The target was a bacterial Cupin 2 conserved barrel domain protein. Its binding site spanned several strands and their neighboring loops, with a mix of charged, aromatic and nonpolar side chains.

Target sequence: MKKHNVFDIDGMEMPAGRRTRVMIGSNGAIDGEYFCQGYVVIYPDGSIPMHEHETVETYTILKGSGRMTVDGEVSEVREGDFVYIDSHKEHELVNTGDEDLHMMFVYAPKMVVAHWAEEQAGRV

The starting minibinder, 87 residues long: GAEEALERLLAADFPDEEFEAVFAGMTDEEARELAQAIQNRMEQIARETRQAGERRPNRRDRALLRKLQRILKLVIAEHGGVEFYIV

The predicted pose of the binder on its target:
């Protein structure tokens, strides 16, 4: 059994006003297979800025509220919401509240510096 | 090494074009080491903020984070994606 607590992990501060903790996956607290999973705290007025990637991803809202955008479709999100983000869809999550937004993410397949990992596997 | 290279890049005030030329001259291994050094610095800021009893980074550290992200984005653009595990 491999176990770590989110609050024992320092995480990484991000410039858009959030702290990201990768709990499972490459460079995570637990090195696991198939997927990456982690925990994000988004400060008031903070965000996960608009971006896209090949992996499919889910966001689960654990506390607080915000505005979620996926390929131009905008929805308010709140505690208990699950969001599924298809491969290559642009997405953004903005904390629209005045308290910290707590979110758990999962993405698959497991990709840490994915393009470099594919290069090391002999594709070049 | 990579941390010395990062310190030079942080001290510099280059336009994006000059940074791109620097990264184009790197091997993929050098770029990976630089990206790791950037991520280690972001982790250090998180640790220092918590140790100081603060909920979030101060203004100086937020400015540093913006520069770190700018460098990381340019390295990723030249040498491939790190973006996914930094949700």
């Amino acid at each position: 059994m491999k176990k770590h607590n989110v609050f024992d992990i320092d995480g990484m501060e991000m410039p858009a006003g959030r702290r990201t903790r990768v709990m499972i996956g490459s460079n995570g607290a637990i090195d696991g297979e198939y997927f990456c999973q982690g925990y994000v705290v988004i400060y008031p007025d903070g965000s996960i800025p608009m971006h896209e990637h090949e992996t499919v991803e889910t966001y689960t809202i654990l506390k607080g509220s915000g505005r979620m955008t996926v390929d131009g479709e905008v929805s308010e999100v709140r505690e208990g919401d699950f969001v599924y983000i298809d491969s290559h869809k642009e997405h953004e999550l903005v904390n629209t509240g005045d308290e910290d937004l707590h979110m758990m993410f999962v993405y698959a397949p497991k990709m840490v510096v994915a393009h470099w990992a594919e290069e090391q596997a002999g594709r070049v | 090494g990579a941390e010395e290279a990062l310190e030079r890049l942080l001290a510099a005030d280059f336009p994006d074009e000059e940074f791109e030329a620097v990264f184009a001259g790197m091997t993929d291994e050098e770029a990976r080491e630089l990206a790791q050094a950037i991520q280690n610095r972001m982790e250090q800021i998180a640790r220092e903020t918590r140790q100081a009893g603060e909920r979030r980074p101060n203004r100086r550290d937020r400015a540093l984070l913006r520069k770190l992200q700018r460098i990381l984005k340019l390295v990723i653009a030249e040498h491939g994606g790190v973006e996914f595990y930094i949700v």

All structures and outcomes here were predicted by a model, and none was verified by measurement. Each candidate was made from, and compared with, the best design so far, called the working design. Replacements always refer to the binder.

The first candidate was R32→W/L65→V/E83→I. In the binder's fourth helix, L65 rested against target E13 and P15; R32 grazed target W116 and Q120, and E83 had no steady partner. The candidate ranked far lower, and the model could not place it reliably. Valine may have been too short to fill leucine's place, though any of the three changes could have been responsible.

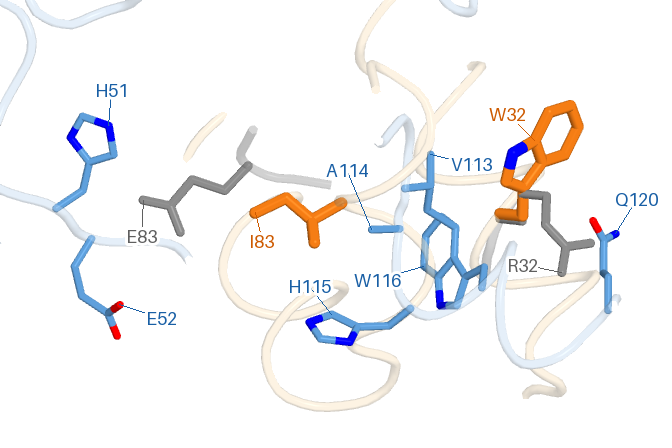
R32→W/E83→I overlaid on the earlier pose, with old side chains gray, new ones orange and target residues, including H115, W116 and Q120, blue. The close-ups each come from a single predicted structure, whose polar contacts are dashed; the text follows the consensus of the predictions, so the two can differ.

D28→R/L65→H changed the same leucine and reversed a negative charge lying near target E119. Binding was predicted to be much weaker, with no dependable pose. Relieving charge repulsion would ordinarily help, so the loss of leucine's nonpolar packing was a plausible cause.

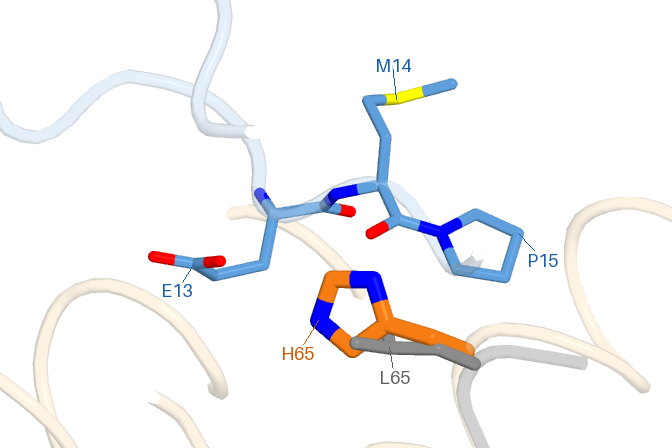
L65→H overlaid on the earlier pose beside target E13, M14 and P15.

Q39→R/E43→M/R50→K altered the third helix, where Q39 and E43 lay against target M12, and R50 made a salt bridge to target D10 and a hydrogen bond to the backbone of target F7. The ranking hardly moved, so the starting design stayed. R39 and M43 still covered target M12, while K50 kept the salt bridge and leaned on target R19, near the like charge of target R21. Long side chains and a conserved positive charge apparently sufficed.

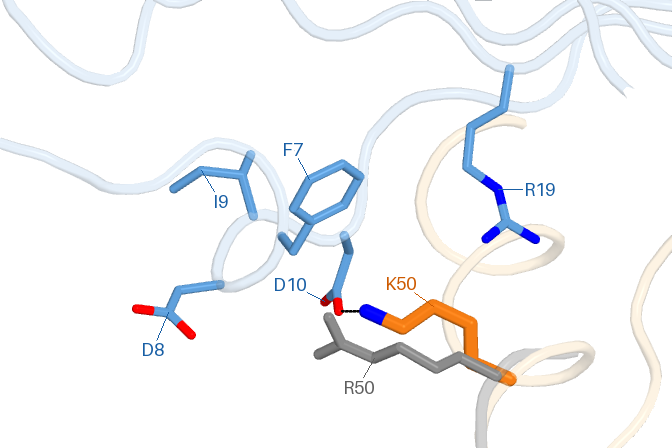
R50→K with target F7, D10 and R19.

E43→W/V87→E paired a change beside target M12 with one at the binder's tip. There, V87 nestled against target Y59, F105 and Y107 while its backbone hydrogen-bonded to target T20. The predicted effect was neutral. W43 made only glancing contact, but E87 formed hydrogen bonds to target H51, H53 and Y59. Its proximity to the negative target E57 may have offset those gains.

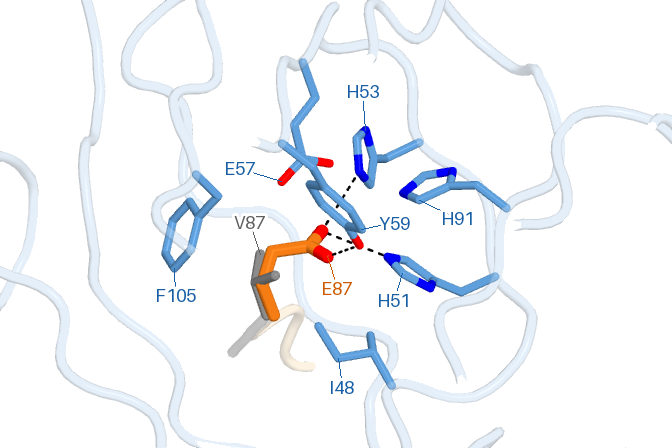
V87→E among target H51, H53, E57 and Y59.

E43→S/V87→D put smaller polar residues at the same two contacts. This candidate came out about level with the working design and was not kept. S43 hydrogen-bonded to the backbone of target G11, and D87 formed a salt bridge with target R18 and a hydrogen bond with target T20. The pocket seemed to offer enough polar partners to accommodate an acid.

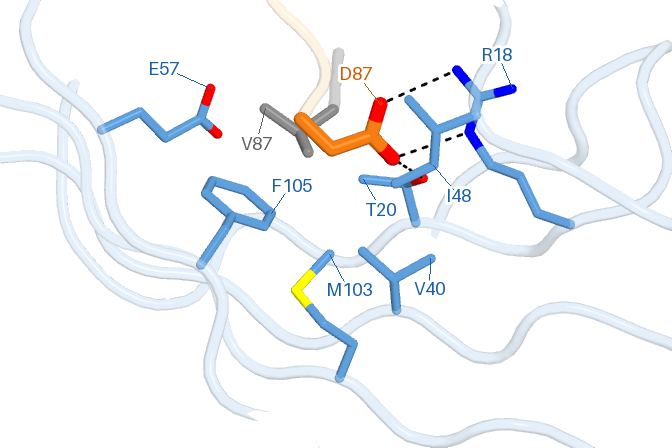
V87→D among target R18, T20, I48 and F105.

Next, D28→P/R55→M removed the acid near target E119 and a loop arginine that paired with target D100. The predicted effect was strongly negative, and no reliable complex emerged. Methionine could not preserve the salt bridge, and proline might also have disturbed the third helix.

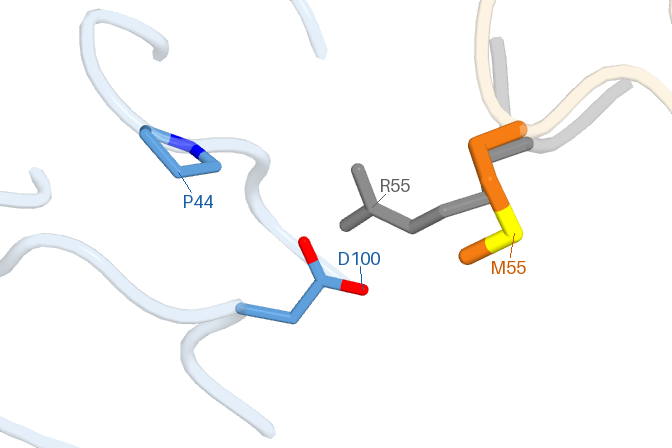
R55→M near target P44 and D100.

In T49→A/R50→V/H79→I, the main contact at stake was R50's bridge to target D10; T49 only brushed target R19, and H79 had no lasting contact. The candidate ranked lower, with its placement uncertain. Since lysine had been tolerated at position 50, losing the charge was a likely contributor.

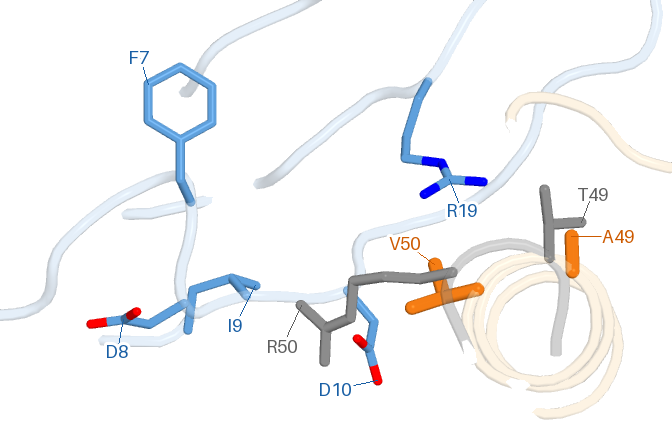
R50→V/T49→A near target F7, D10 and R19.

R32→V/A46→F/R55→M combined changes at the peripheral R32, the alanine against target M12 and the arginine paired with target D100. It came out far behind in the prediction and lacked a convincing pose. Besides the missing salt bridge, a phenyl ring may have been too bulky for alanine's space.

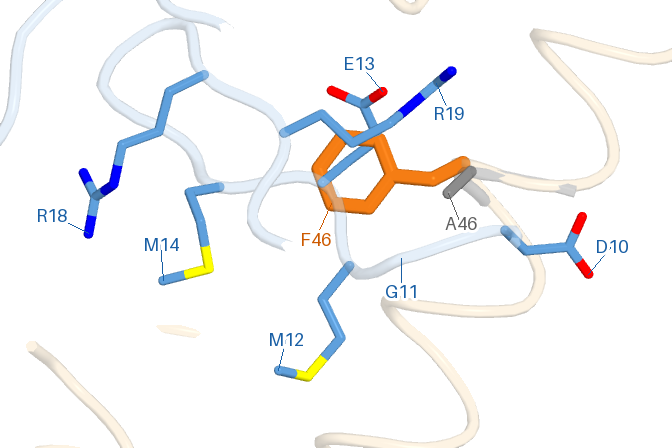
A46→F overlaid on the earlier pose near target M12, E13 and R19.

R32→M/R47→E/E83→R involved two residues with little contact, plus R47, which lay along target D10 and formed a salt bridge with it. Together they were predicted to impair binding severely. The geometry was unresolved, but an acid facing target D10 would probably have turned attraction into repulsion.

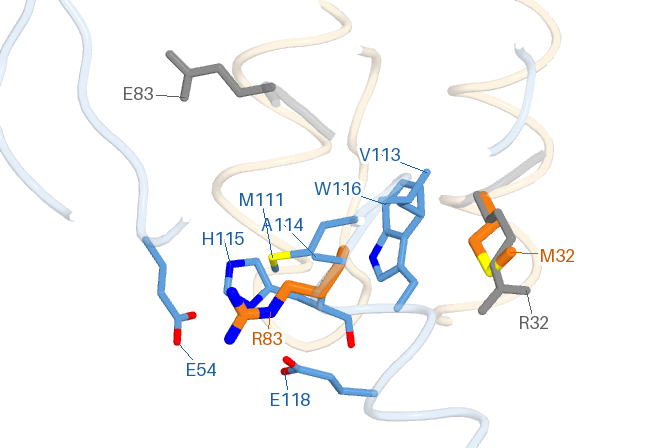
E83→R/R32→M overlaid on the earlier pose near target M111, H115 and W116.

With Q36→N/R56→W, a glutamine without a steady partner was shortened, and the loop arginine resting on target Y43 became aromatic. The candidate ranked far lower and could not be positioned with confidence. A rigid indole may have fitted poorly where the flexible arginine had lain.

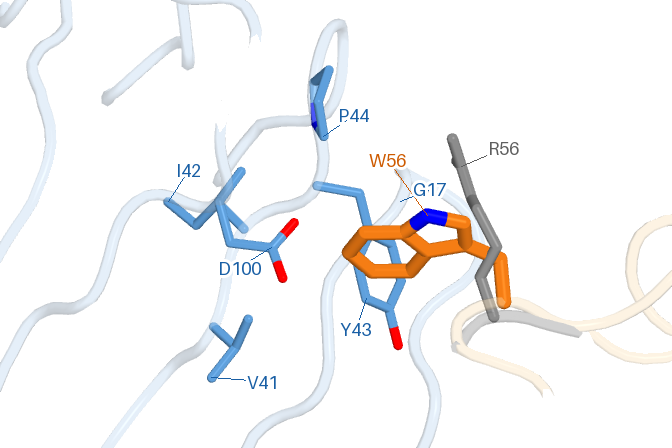
R56→W overlaid on the earlier pose beside target Y43 and P44.

R50→Y/V87→L replaced a partner of target D10 and enlarged the terminal valine in its aromatic pocket. The model predicted much weaker binding and gave no trustworthy arrangement. Losing the charge at position 50 again offered an explanation, although leucine might also have suited the pocket's shape less well.

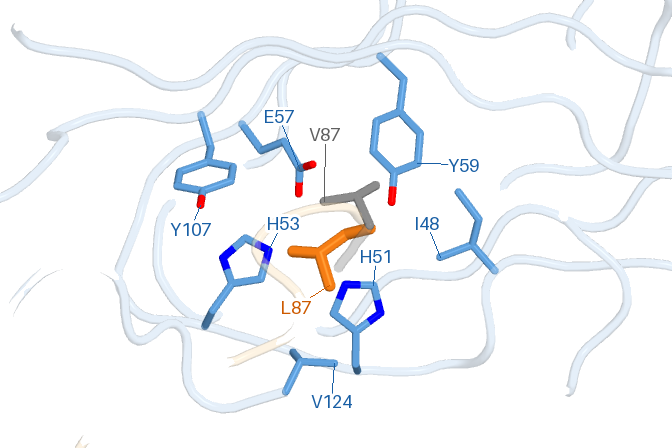
V87→L among target H51, H53, Y59 and Y107.

D28→N/E43→D neutralized the acid near target E119 and shortened the one against target M12. The pair fell far behind in the prediction, without a settled pose. The contacts did not explain this, particularly as a small serine had been tolerated at position 43.

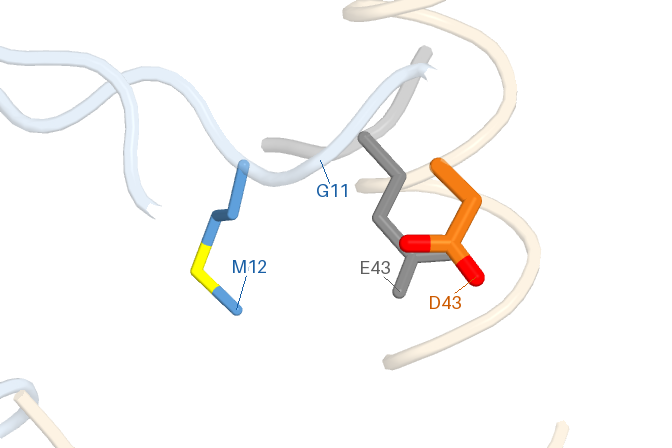
E43→D beside target G11 and M12.

M42→I/Q69→M affected both interface helices. M42 pressed against target M12 and shared a backbone hydrogen bond with target E13, while Q69 touched target P15. A large negative effect was predicted, and the binding mode was unclear. Isoleucine branches close to the backbone, which may have hindered the close approach that hydrogen bond needed.

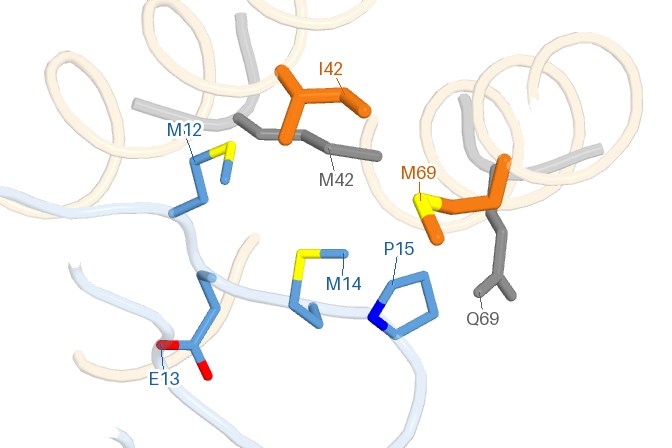
M42→I/Q69→M along target M12, E13, M14 and P15.

L65→H/H79→G/V87→F changed the leucine against target E13 and P15, a histidine with no stable contact, and the pocket-filling valine. The candidate ranked far lower, with no credible placement. Lost leucine packing, a helix loosened by glycine or an oversized terminal ring could each have contributed.

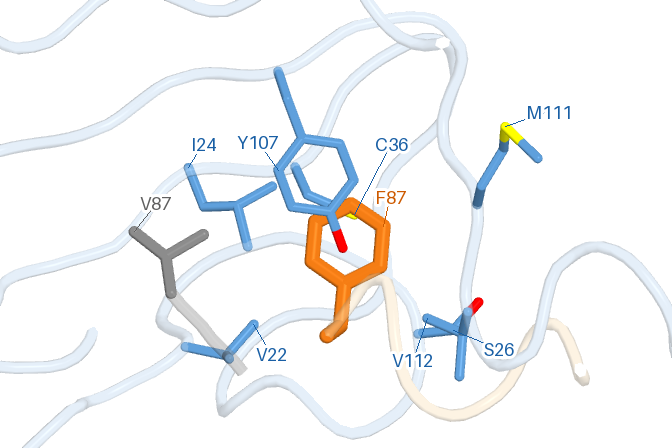
V87→F overlaid on the earlier pose near target V22, C36 and Y107.

H79→F/G80→D/Y85→I centered on the binder's tail. H79 had no regular partner, G80 skimmed target H115, and Y85 lay against target V22 and Y107. Predicted binding was essentially unchanged, leaving the starting design in place. The binder shifted: I85 met target C36 and Y107, A46 moved from target M12 to R19, and V87 lost touch with target Y59. Gains and losses may have cancelled.

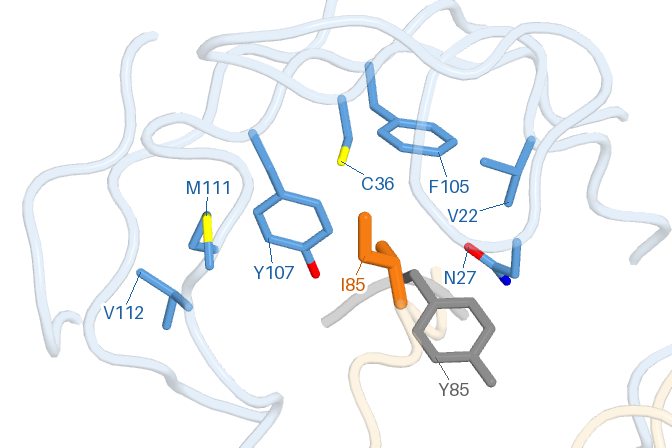
Y85→I among target V22, C36 and Y107.

R59→K/G81→L exchanged a fourth-helix arginine with no steady contact and a loop glycine that lightly touched target V113, A114 and H115. This candidate was predicted to bind more tightly and became the working design. Neither new residue held onto the target, but the pose shifted. M42 reached target M14, R66 met target P15, and R56 hydrogen-bonded to the backbone of target P44, while A46 left target M12. The benefit was presumably indirect, perhaps from a less flexible tail, though neither replacement was tested alone.

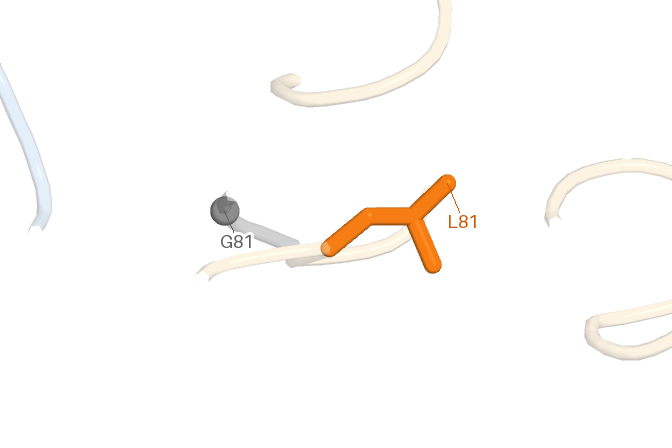
G81→L, with the old binder overlaid on the new pose and no target residue near enough to draw.

On that background came Q36→A/E43→R/R62→Y. Q36 grazed target N27, E43 lay against target M12, and R62 had no consistent partner. The candidate came out far ahead in the prediction, and all three replacements were carried forward. A36 made no steady contact, R43 kept the packing against target M12, and Y62 settled onto target P15 and G17. In the tail, Y85 gained a hydrogen bond to target H53 and the E83 backbone gained one to target N27; elsewhere, M42 lost target M14. Aromatic rings stack well on proline, making Y62 an appealing explanation, but its share could not be separated.

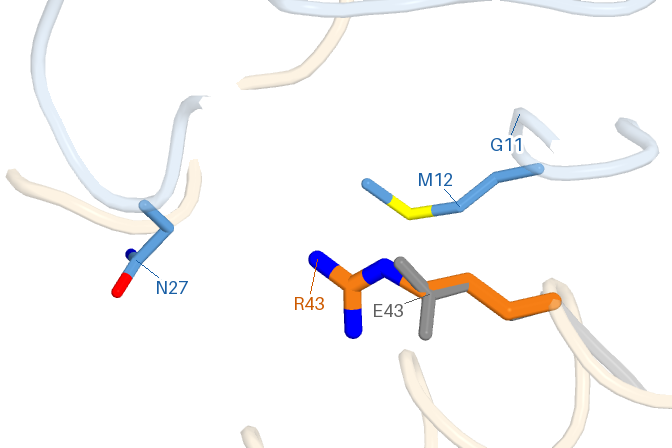
E43→R with target G11, M12 and N27.

R55→V/F84→W then removed the salt bridge to target D100 and enlarged a tail residue that brushed target N27. It ranked far below the working design and was not kept. W84 did lie against target N27, but V55 scarcely reached the target. K73 also lost its packing on target W116, and hydrogen bonds from V82 to target V112 and from Y85 to target H53 disappeared. Both the missing bridge and a disturbed tail probably mattered.

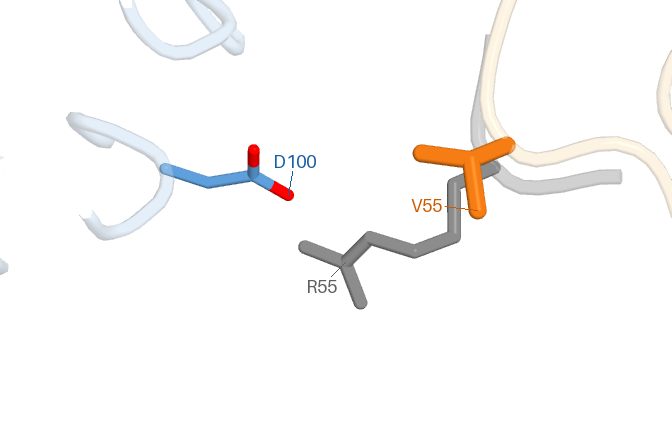
R55→V near target D100.

The best design overall therefore carried Q36→A/E43→R/R59→K/R62→Y/G81→L. It ranked far higher than the start and had a confidently predicted interface.

Its sequence: GAEEALERLLAADFPDEEFEAVFAGMTDEEARELAAAIQNRMRQIARETRQAGERRPNKRDYALLRKLQRILKLVIAEHGLVEFYIV

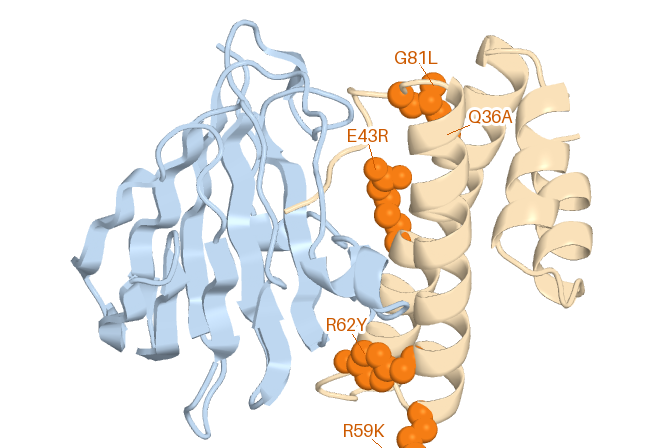
The whole final complex, with the target pale blue, the binder pale orange and side chains that differ from the start as orange spheres.

For this target, the predictions favored two helices packed along target M12 to P15. Binder M42 and L65 supplied nonpolar side chains, A46 a small one and Y62 an aromatic ring, while position 43 accepted varied chemistry. Around that patch, they favored positive charges at binder positions 47 and 50 facing target D10 and at 55 facing target D100, with R56 against target Y43.

They also favored a tail reaching into the target's pocket, with binder V82 pairing backbones with target V112, Y85 hydrogen-bonding to target H51 and H53, I86 providing nonpolar packing, and valine or an acid at position 87. The changes to avoid, all judged in combination with others, were removing those positive charges, replacing L65, putting isoleucine at 42, and adding hydrophobic bulk at 46, 56 or 87. Every candidate that altered binder D28 or R32 also ranked far lower, so the predictions favored leaving both alone, even though their contacts did not show why.